Minibinder designs against a molybdopterin synthase sulfur carrier subunit

A phenylalanine sits at the end of the target's last strand, just before a tail rich in proline and glycine, and offers its ring to a binder. The target is the molybdopterin synthase sulfur carrier subunit from Thermodesulfobacteriota, and the binder is a helical protein of 93 residues. All structures and binding effects here are computed, and none has been measured.

Target sequence: MGLLFMALKVFLSSTLRKYYPGYESSAGIDFHLEEGTSVAALLRNLKIPQKWVKIVMVDGVNAAFDHPLEGNERVAFFPPVGGG

Starting binder: SEELEKAFLKLEKIMMKPSNPDEKAKTLMEVFYTIINIMVSEAKDEEEAKELKKEIKKIKKSFRKFKDTKSKDTFIELLMDVYDFVSEYLDNQ

Predicted starting complex, target first:
């Protein structure tokens, strides 16, 4: 019953947290997305510019921006280091 | 330092390399220990070295938590703890 409602969780590293005021790293961001929604579409929904994301992890595996999401994953975004 | 930047590039490479979570966590920790040894050797005073050692303890706890649970949540927590620590240190140099 409860496991049928597992949502997508998004985790933001470092400077990316500024795009989601009130971000709490222990909880992440809960999302409900249609199956097949891409990582790029997720970033657009979060209003995070894609150019500020260096590494995408889906369930701990590096993924491309066009990767389709099922809606139950743990997605982590990491920025480039040494911004400037 | 150039040595730290090279070690961070290895960290990024490990993050991006396809590997199972156990293998990735182990190799991540090996590179982390290399990075921390460099940071301690470059520490300006004992206070900075103490702070670095506190961060080592935090990340060791995160690694043990992943090893004990083998969950997606603890794996991502480990990756983020390591990446955030190293990136913040490099940004403040």
């Amino acid at each position: 019953m409860g496991l049928l409602f597992m949502a997508l969780k998004v985790f933001l590293s470092s400077t990316l947290r500024k795009y989601y005021p009130g971000y709490e790293s222990s909880a992440g961001i809960d999302f409900h997305l249609e199956e097949g929604t891409s990582v790029a579409a997720l970033l657009r929904n979060l209003k995070i510019p894609q150019k500020w994301v260096k590494i995408v992890m889906v369930d701990g595996v590096n993924a491309a921006f066009d990767h389709p999401l099922e809606g139950n994953e743990r997605v982590a975004f990491f920025p480039p280091v040494g911004g400037g | 330092s150039e040595e730290l930047e090279k070690a961070f590039l290895k960290l990024e490479k490990i993050m991006m390399k396809p590997s199972n979570p156990d293998e990735k966590a182990k190799t991540l920790m090996e590179v982390f220990y290399t990075i921390i040894n460099i940071m301690v050797s470059e520490a300006k005073d004992e206070e900075e070295a103490k702070e670095l050692k506190k961060e080592i303890k935090k990340i060791k706890k995160s690694f043990r938590k992943f090893k004990d649970t083998k969950s997606k949540d603890t794996f991502i927590e480990l990756l983020m703890d390591v990446y955030d620590f190293v990136s913040e240190y490099l940004d403040n140099q």

That phenylalanine is target F78, part of a hydrophobic patch with F11, I55, M57 and V81. The binder covers it with helices 1 and 4, and its M15, M80 and Y83 all meet the ring. At the edges, binder D73 pairs with target R74 and binder D84 with target R17. Each design mutates the template, the best binder so far, and is compared with it.

T27->Q + M80->A ranks worse than the starting binder. Binder position 27, in helix 2, has no steady target contact with either side chain. M80, in helix 4, lies against target F11, L12, S13 and F78, whereas alanine only grazes F78. The space left by the missing methionine is the likelier cause.

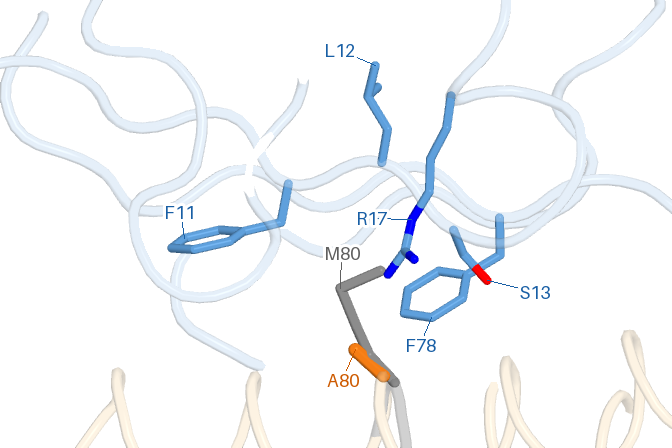
M80->A beside target F11, L12, S13 and F78, with the old side chain gray, the new one orange and target residues blue. The close-ups each come from a single predicted structure, whose polar contacts are dashed; the text counts only contacts that most of the models share.

With M16->T + E77->I, predicted affinity increases. In helix 1, threonine keeps the methionine's contacts with target I55 and N62. In helix 4, E77 has no steady partner, but isoleucine reaches target F11 and S26, and binder D73 gains a salt bridge to target K9. Covering the F11 ring with a hydrophobic side chain plausibly helps, though the two mutations are not separated. Both carry forward into the template.

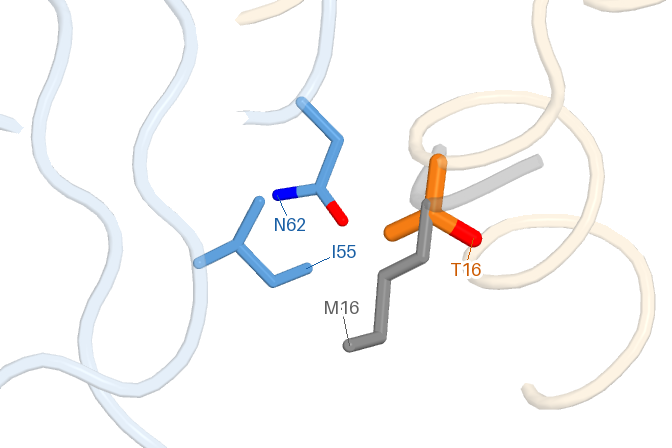
M16->T with target I55 and N62.

M80->Y + S87->D is predicted to bind far worse. Tyrosine keeps the methionine's neighbours and adds hydrogen bonds to the target backbone at F11, L12 and F77. A turn or two along helix 4, aspartate gives up the serine's contact with target V81 and only brushes target S14 and T15. The rigid ring may fit poorly despite its new bonds, and the added charge finds no partner.

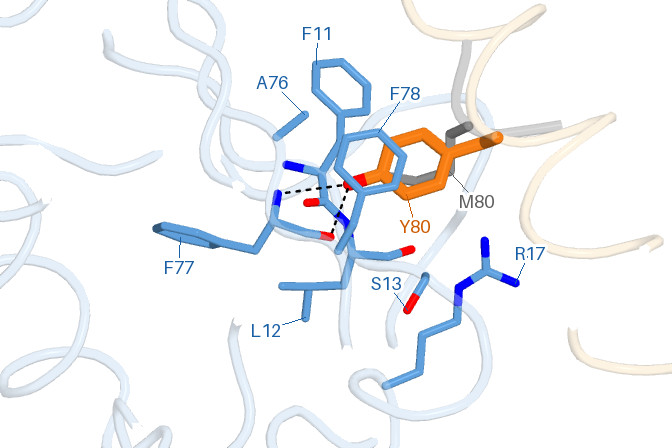
M80->Y with target F11, L12, S13, F77 and F78.

The modelled interface deteriorates with K24->H + Y83->S. Binder position 24 stays at the fringe, near target G60. Y83, in helix 4, spans target F78 and V81 and donates a hydrogen bond to the backbone of target P79. Serine retains only the F78 contact and appears too short to reach the tail.

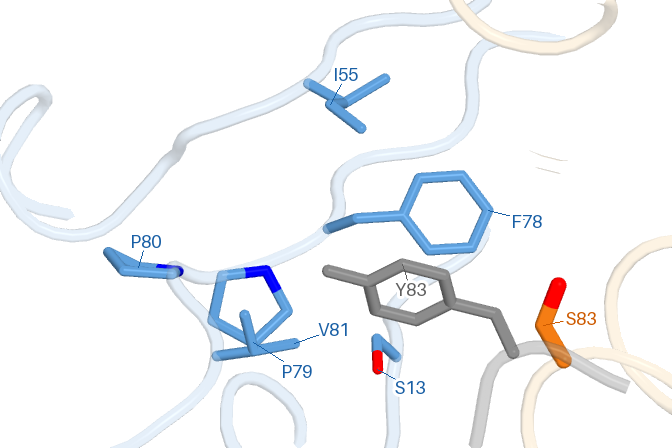
Y83->S with target F78, P79 and V81.

F8->Q + T16->S ranks about level with the template, which stays as it is. Glutamine still rests against target V81, while serine loses target I55 and hardly reaches N62. The salt bridges from binder E12 to target K54 and from binder D73 to target K9 also disappear. These peripheral contacts seem to count for little, or are offset by gains such as binder L79 meeting target M57.

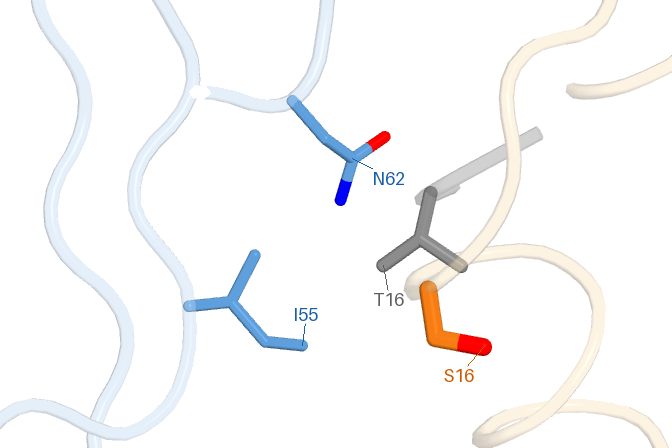
T16->S with target I55 and N62.

For E12->N + Y83->L, predicted affinity decreases sharply. Asparagine cannot keep the salt bridge from helix 1 to target K54. Leucine touches target F78 but loses V81 and has no hydroxyl for the P79 backbone. Since the previous design sheds the same salt bridge without a net cost, suspicion falls mainly on the loss of tyrosine.

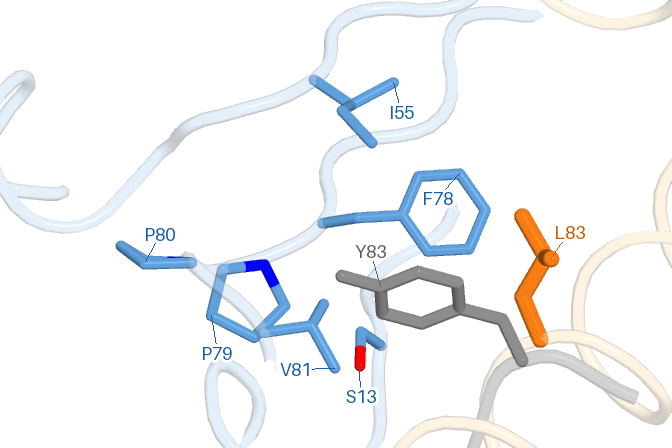
Y83->L with target F78, P79 and V81.

Y83->F + D84->L ranks far worse. The model cannot place this binder with confidence, so the new contacts are unknown. In the template, binder D84 hydrogen-bonds to target S13 and the S14 backbone and pairs with R17. Leucine can do none of this, and phenylalanine lacks the hydroxyl that reaches target P79. Removing these neighbouring polar anchors together may leave helix 4 without a defined position.

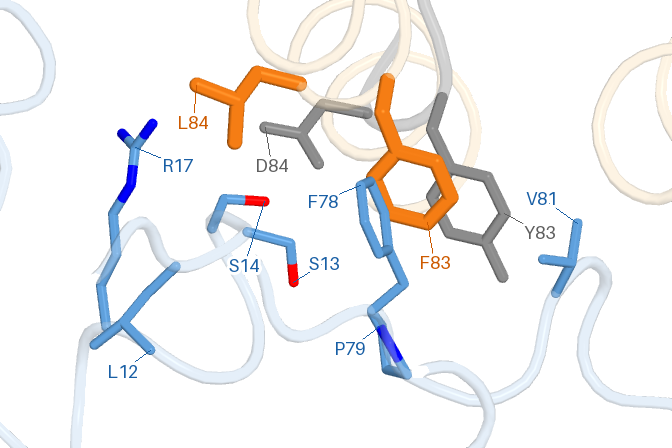
Y83->F + D84->L with target S13, S14, R17, F78 and P79.

M15->E + E88->K is predicted to weaken binding greatly. Binder position 15, in helix 1, trades its contact with target F78 for one with I55 and a main-chain hydrogen bond to N62. Position 88, in helix 4, loses only a glancing contact with target S14. A carboxylate is costly to strip of water beside a hydrophobic patch, which makes the glutamate the more plausible cause.

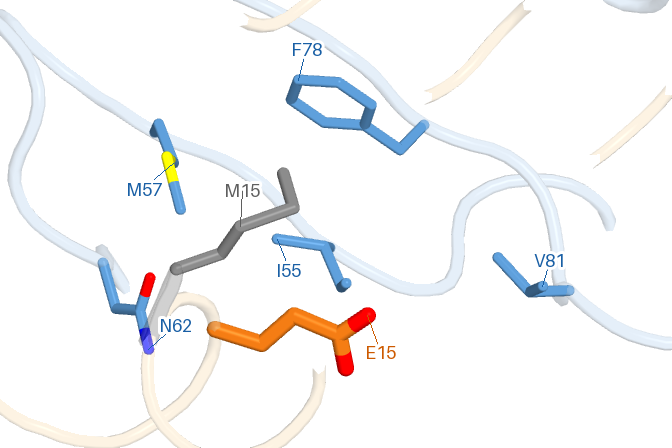
M15->E with target I55, M57, N62 and F78.

M15->F + K72->I is predicted to bind better. Where the template's methionine reaches only target F78, phenylalanine covers I55, M57 and F78, and binder L79 now meets M57 and F78 too. In helix 4, isoleucine stays against target D59 and R74 but gives up the lysine's salt bridge to D59. Fuller coverage of the patch may outweigh that loss, although either mutation could contribute. The pair joins M16->T + E77->I in the template.

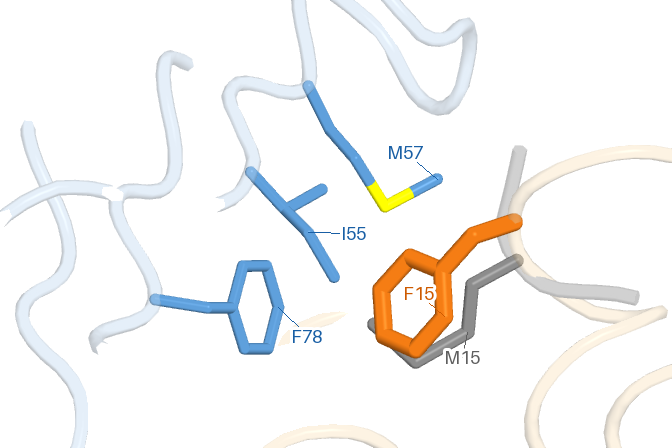
M15->F with target I55, M57 and F78.

E12->V + Y83->N ranks worse than this new template. Binder position 12 now has no steady contact before or after mutation. Asparagine at 83 keeps target F78 but loses V81 and the P79 hydrogen bond. Binder S87, L90 and D91 also let go of target V81 and G82, which suggests that the tyrosine helps hold the tail against helix 4.

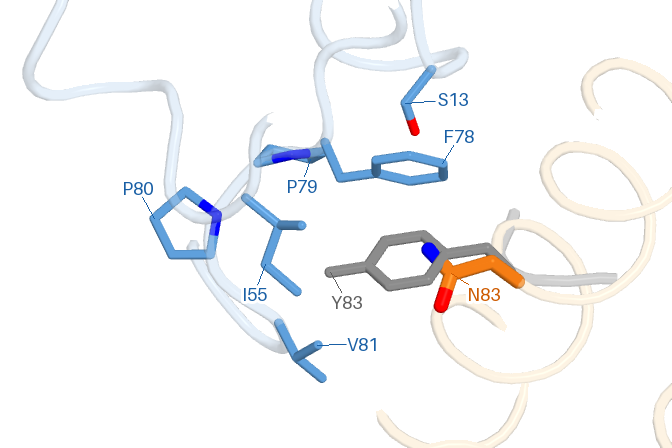
Y83->N with target F78, P79 and V81.

With I72->Y + D73->W, the modelled interface deteriorates badly. Tyrosine keeps target D59 and R74 and adds a hydrogen bond to the G60 backbone. Tryptophan lies against target F11 and A27 but forfeits the aspartate's salt bridges to K9 and R74, and binder I77 comes away from target F11 and S26. The extra aromatic surface apparently does not repay the lost charge pairing and the disturbed packing.

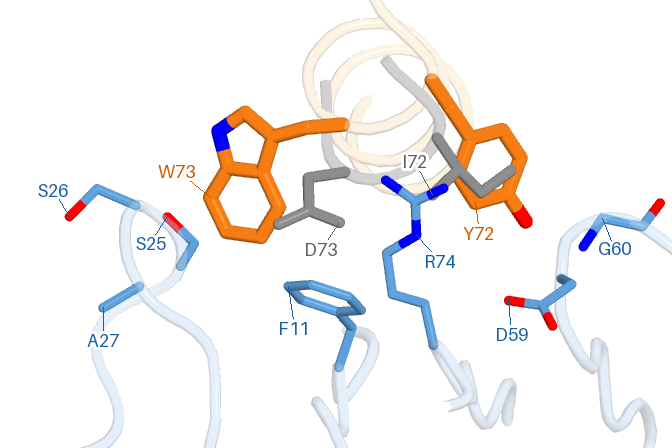
I72->Y + D73->W with target F11, A27, D59, G60 and R74.

Predicted affinity decreases steeply for M80->Y + L90->Y. Tyrosine at 90, late in helix 4, keeps target V81 and adds G82. Tyrosine at 80 again bonds to the target backbone, here at F11 and F77, but binder I77 loses target F11, and binder D84 loses its bonds to target S13 and R17. Both designs with this ring fare badly, consistent with it crowding a site that suits a flexible methionine.

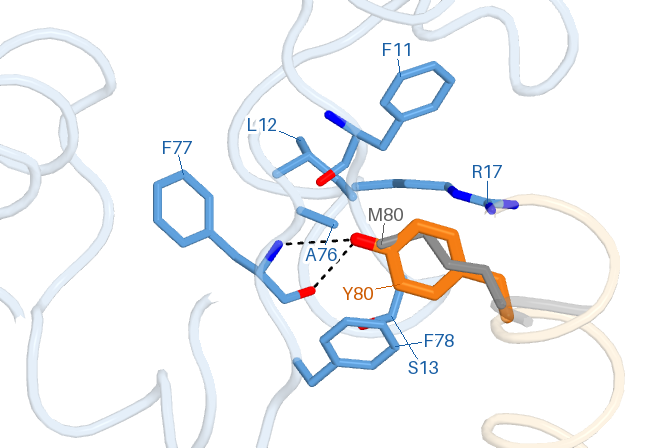
M80->Y with target F11, L12, S13, A76, F77 and F78.

A43->T + Y83->N is predicted to bind worse. Binder position 43 lies in a loop and has no steady target contact either way. Asparagine only skims target S13 and F78, and binder S87, L90 and D91 again release the tail. The same loss with a different partner mutation strengthens the case that it stems from position 83.

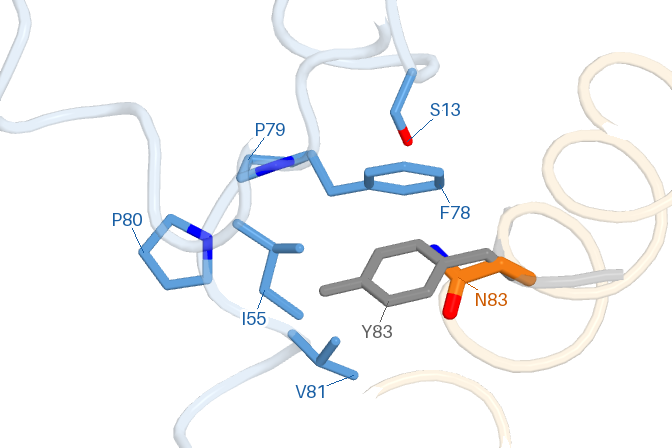
Y83->N with target S13, F78, P79 and V81.

L79->R + L90->K ranks far below the template. Both helix 4 positions keep their partners, target M57 and F78 for arginine and V81 for lysine. However, binder F15 loses target F78, and binder M80 loses target A76. Each mutation sets a charge against hydrophobic surface, so the likely costs are desolvation and looser packing nearby.

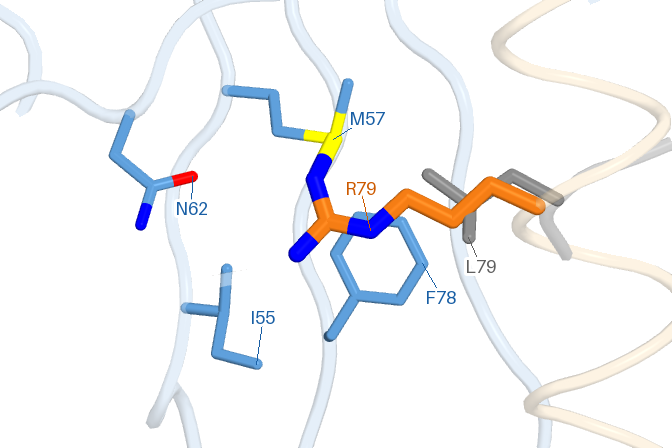
L79->R with target M57 and F78.

I72->Y + Y83->M is predicted to weaken binding by a wide margin. This time tyrosine at 72 makes only faint contact with target D59 and loses R74. Methionine preserves the contacts with target F78 and V81 but cannot bond to P79, and the hydrogen bonds from binder D84 to target S13 and binder S87 to target G82 vanish. Hydrophobic reach alone seems insufficient at 83, though position 72 may share the blame.

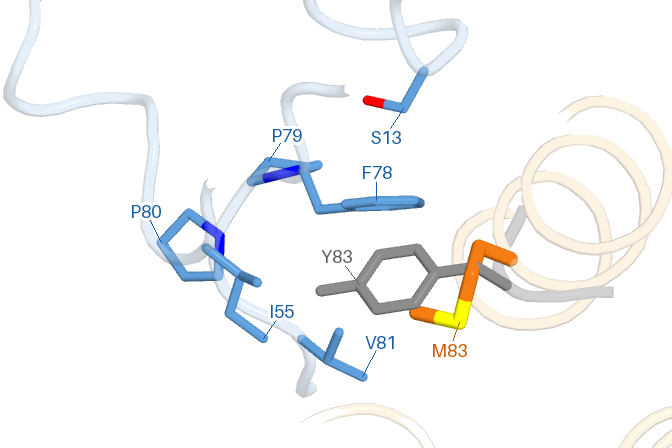
Y83->M with target F78, P79 and V81.

The modelled interface deteriorates greatly with K24->L + L79->H. Binder position 24 loses only its marginal contact with target G60. Histidine at 79 loses target F78 and scarcely reaches M57, while binder S87 and D91 part from target G82. Like arginine, histidine is more polar than leucine and probably a poor match for this patch.

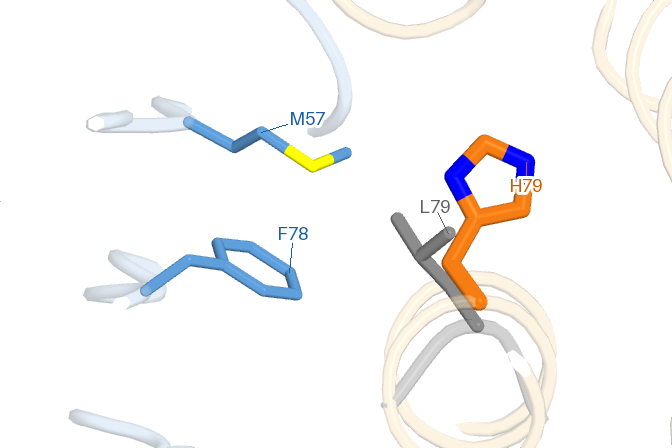
L79->H with target M57 and F78.

For I77->S + S87->N, predicted affinity decreases. Serine at 77 no longer reaches target F11 or S26, and binder D73 loses target K9 and F11. Asparagine at 87 keeps the hydrogen bond to the target G82 backbone and adds one to S14. Uncovering F11 is therefore the likelier cost, in keeping with the earlier gain when isoleucine arrives at 77.

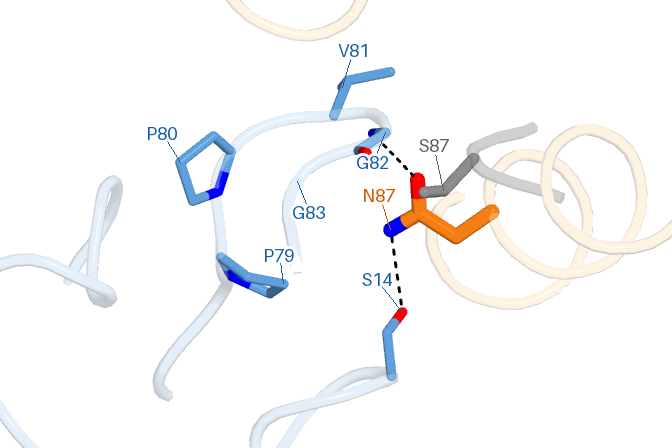
S87->N with target S14, V81 and G82.

The best design overall carries M15->F + M16->T + K72->I + E77->I. It ranks far better than the starting binder, and its interface is predicted with confidence.

Final binder: SEELEKAFLKLEKIFTKPSNPDEKAKTLMEVFYTIINIMVSEAKDEEEAKELKKEIKKIKKSFRKFKDTKSIDTFIILLMDVYDFVSEYLDNQ

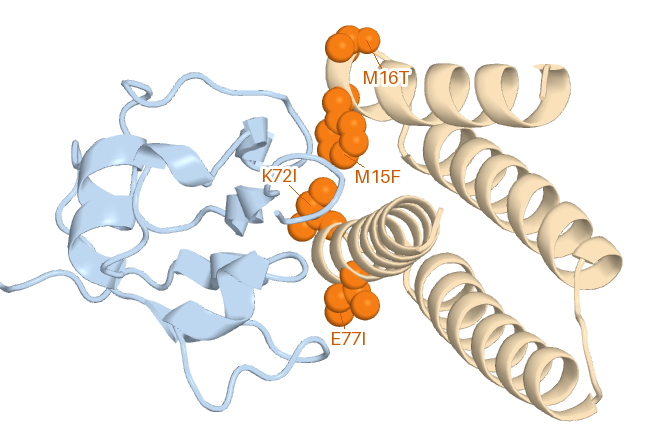
The whole final complex, with the target pale blue, the binder pale orange and side chains that differ from the start as orange spheres.

The predictions favor a continuous hydrophobic cover over target F11, I55, M57 and F78, carried mainly by helix 4. In the binder, that means phenylalanine at 15, isoleucine at 76 and 77, leucine at 79 and a slim, flexible methionine at 80, with L90 against target V81. Tyrosine at 83 appears especially hard to replace, combining a ring for target F78 and V81 with a hydroxyl for the P79 backbone. Around this core, the favored binder has aspartate at 73 for target K9 and R74, aspartate at 84 for target S13, S14 and R17, and serine at 87 for the target G82 backbone. Binder positions 8 and 16 look more tolerant.

Because the mutations come in pairs, these preferences are inferences. The predictions argue against charged or polar side chains at binder 15 and 79, shortening 77 or 80, aromatic rings at 72, 73 or 80, and giving up Y83 or either aspartate. A new hydrogen bond is no assurance of a better design when it comes at the expense of the surrounding fit.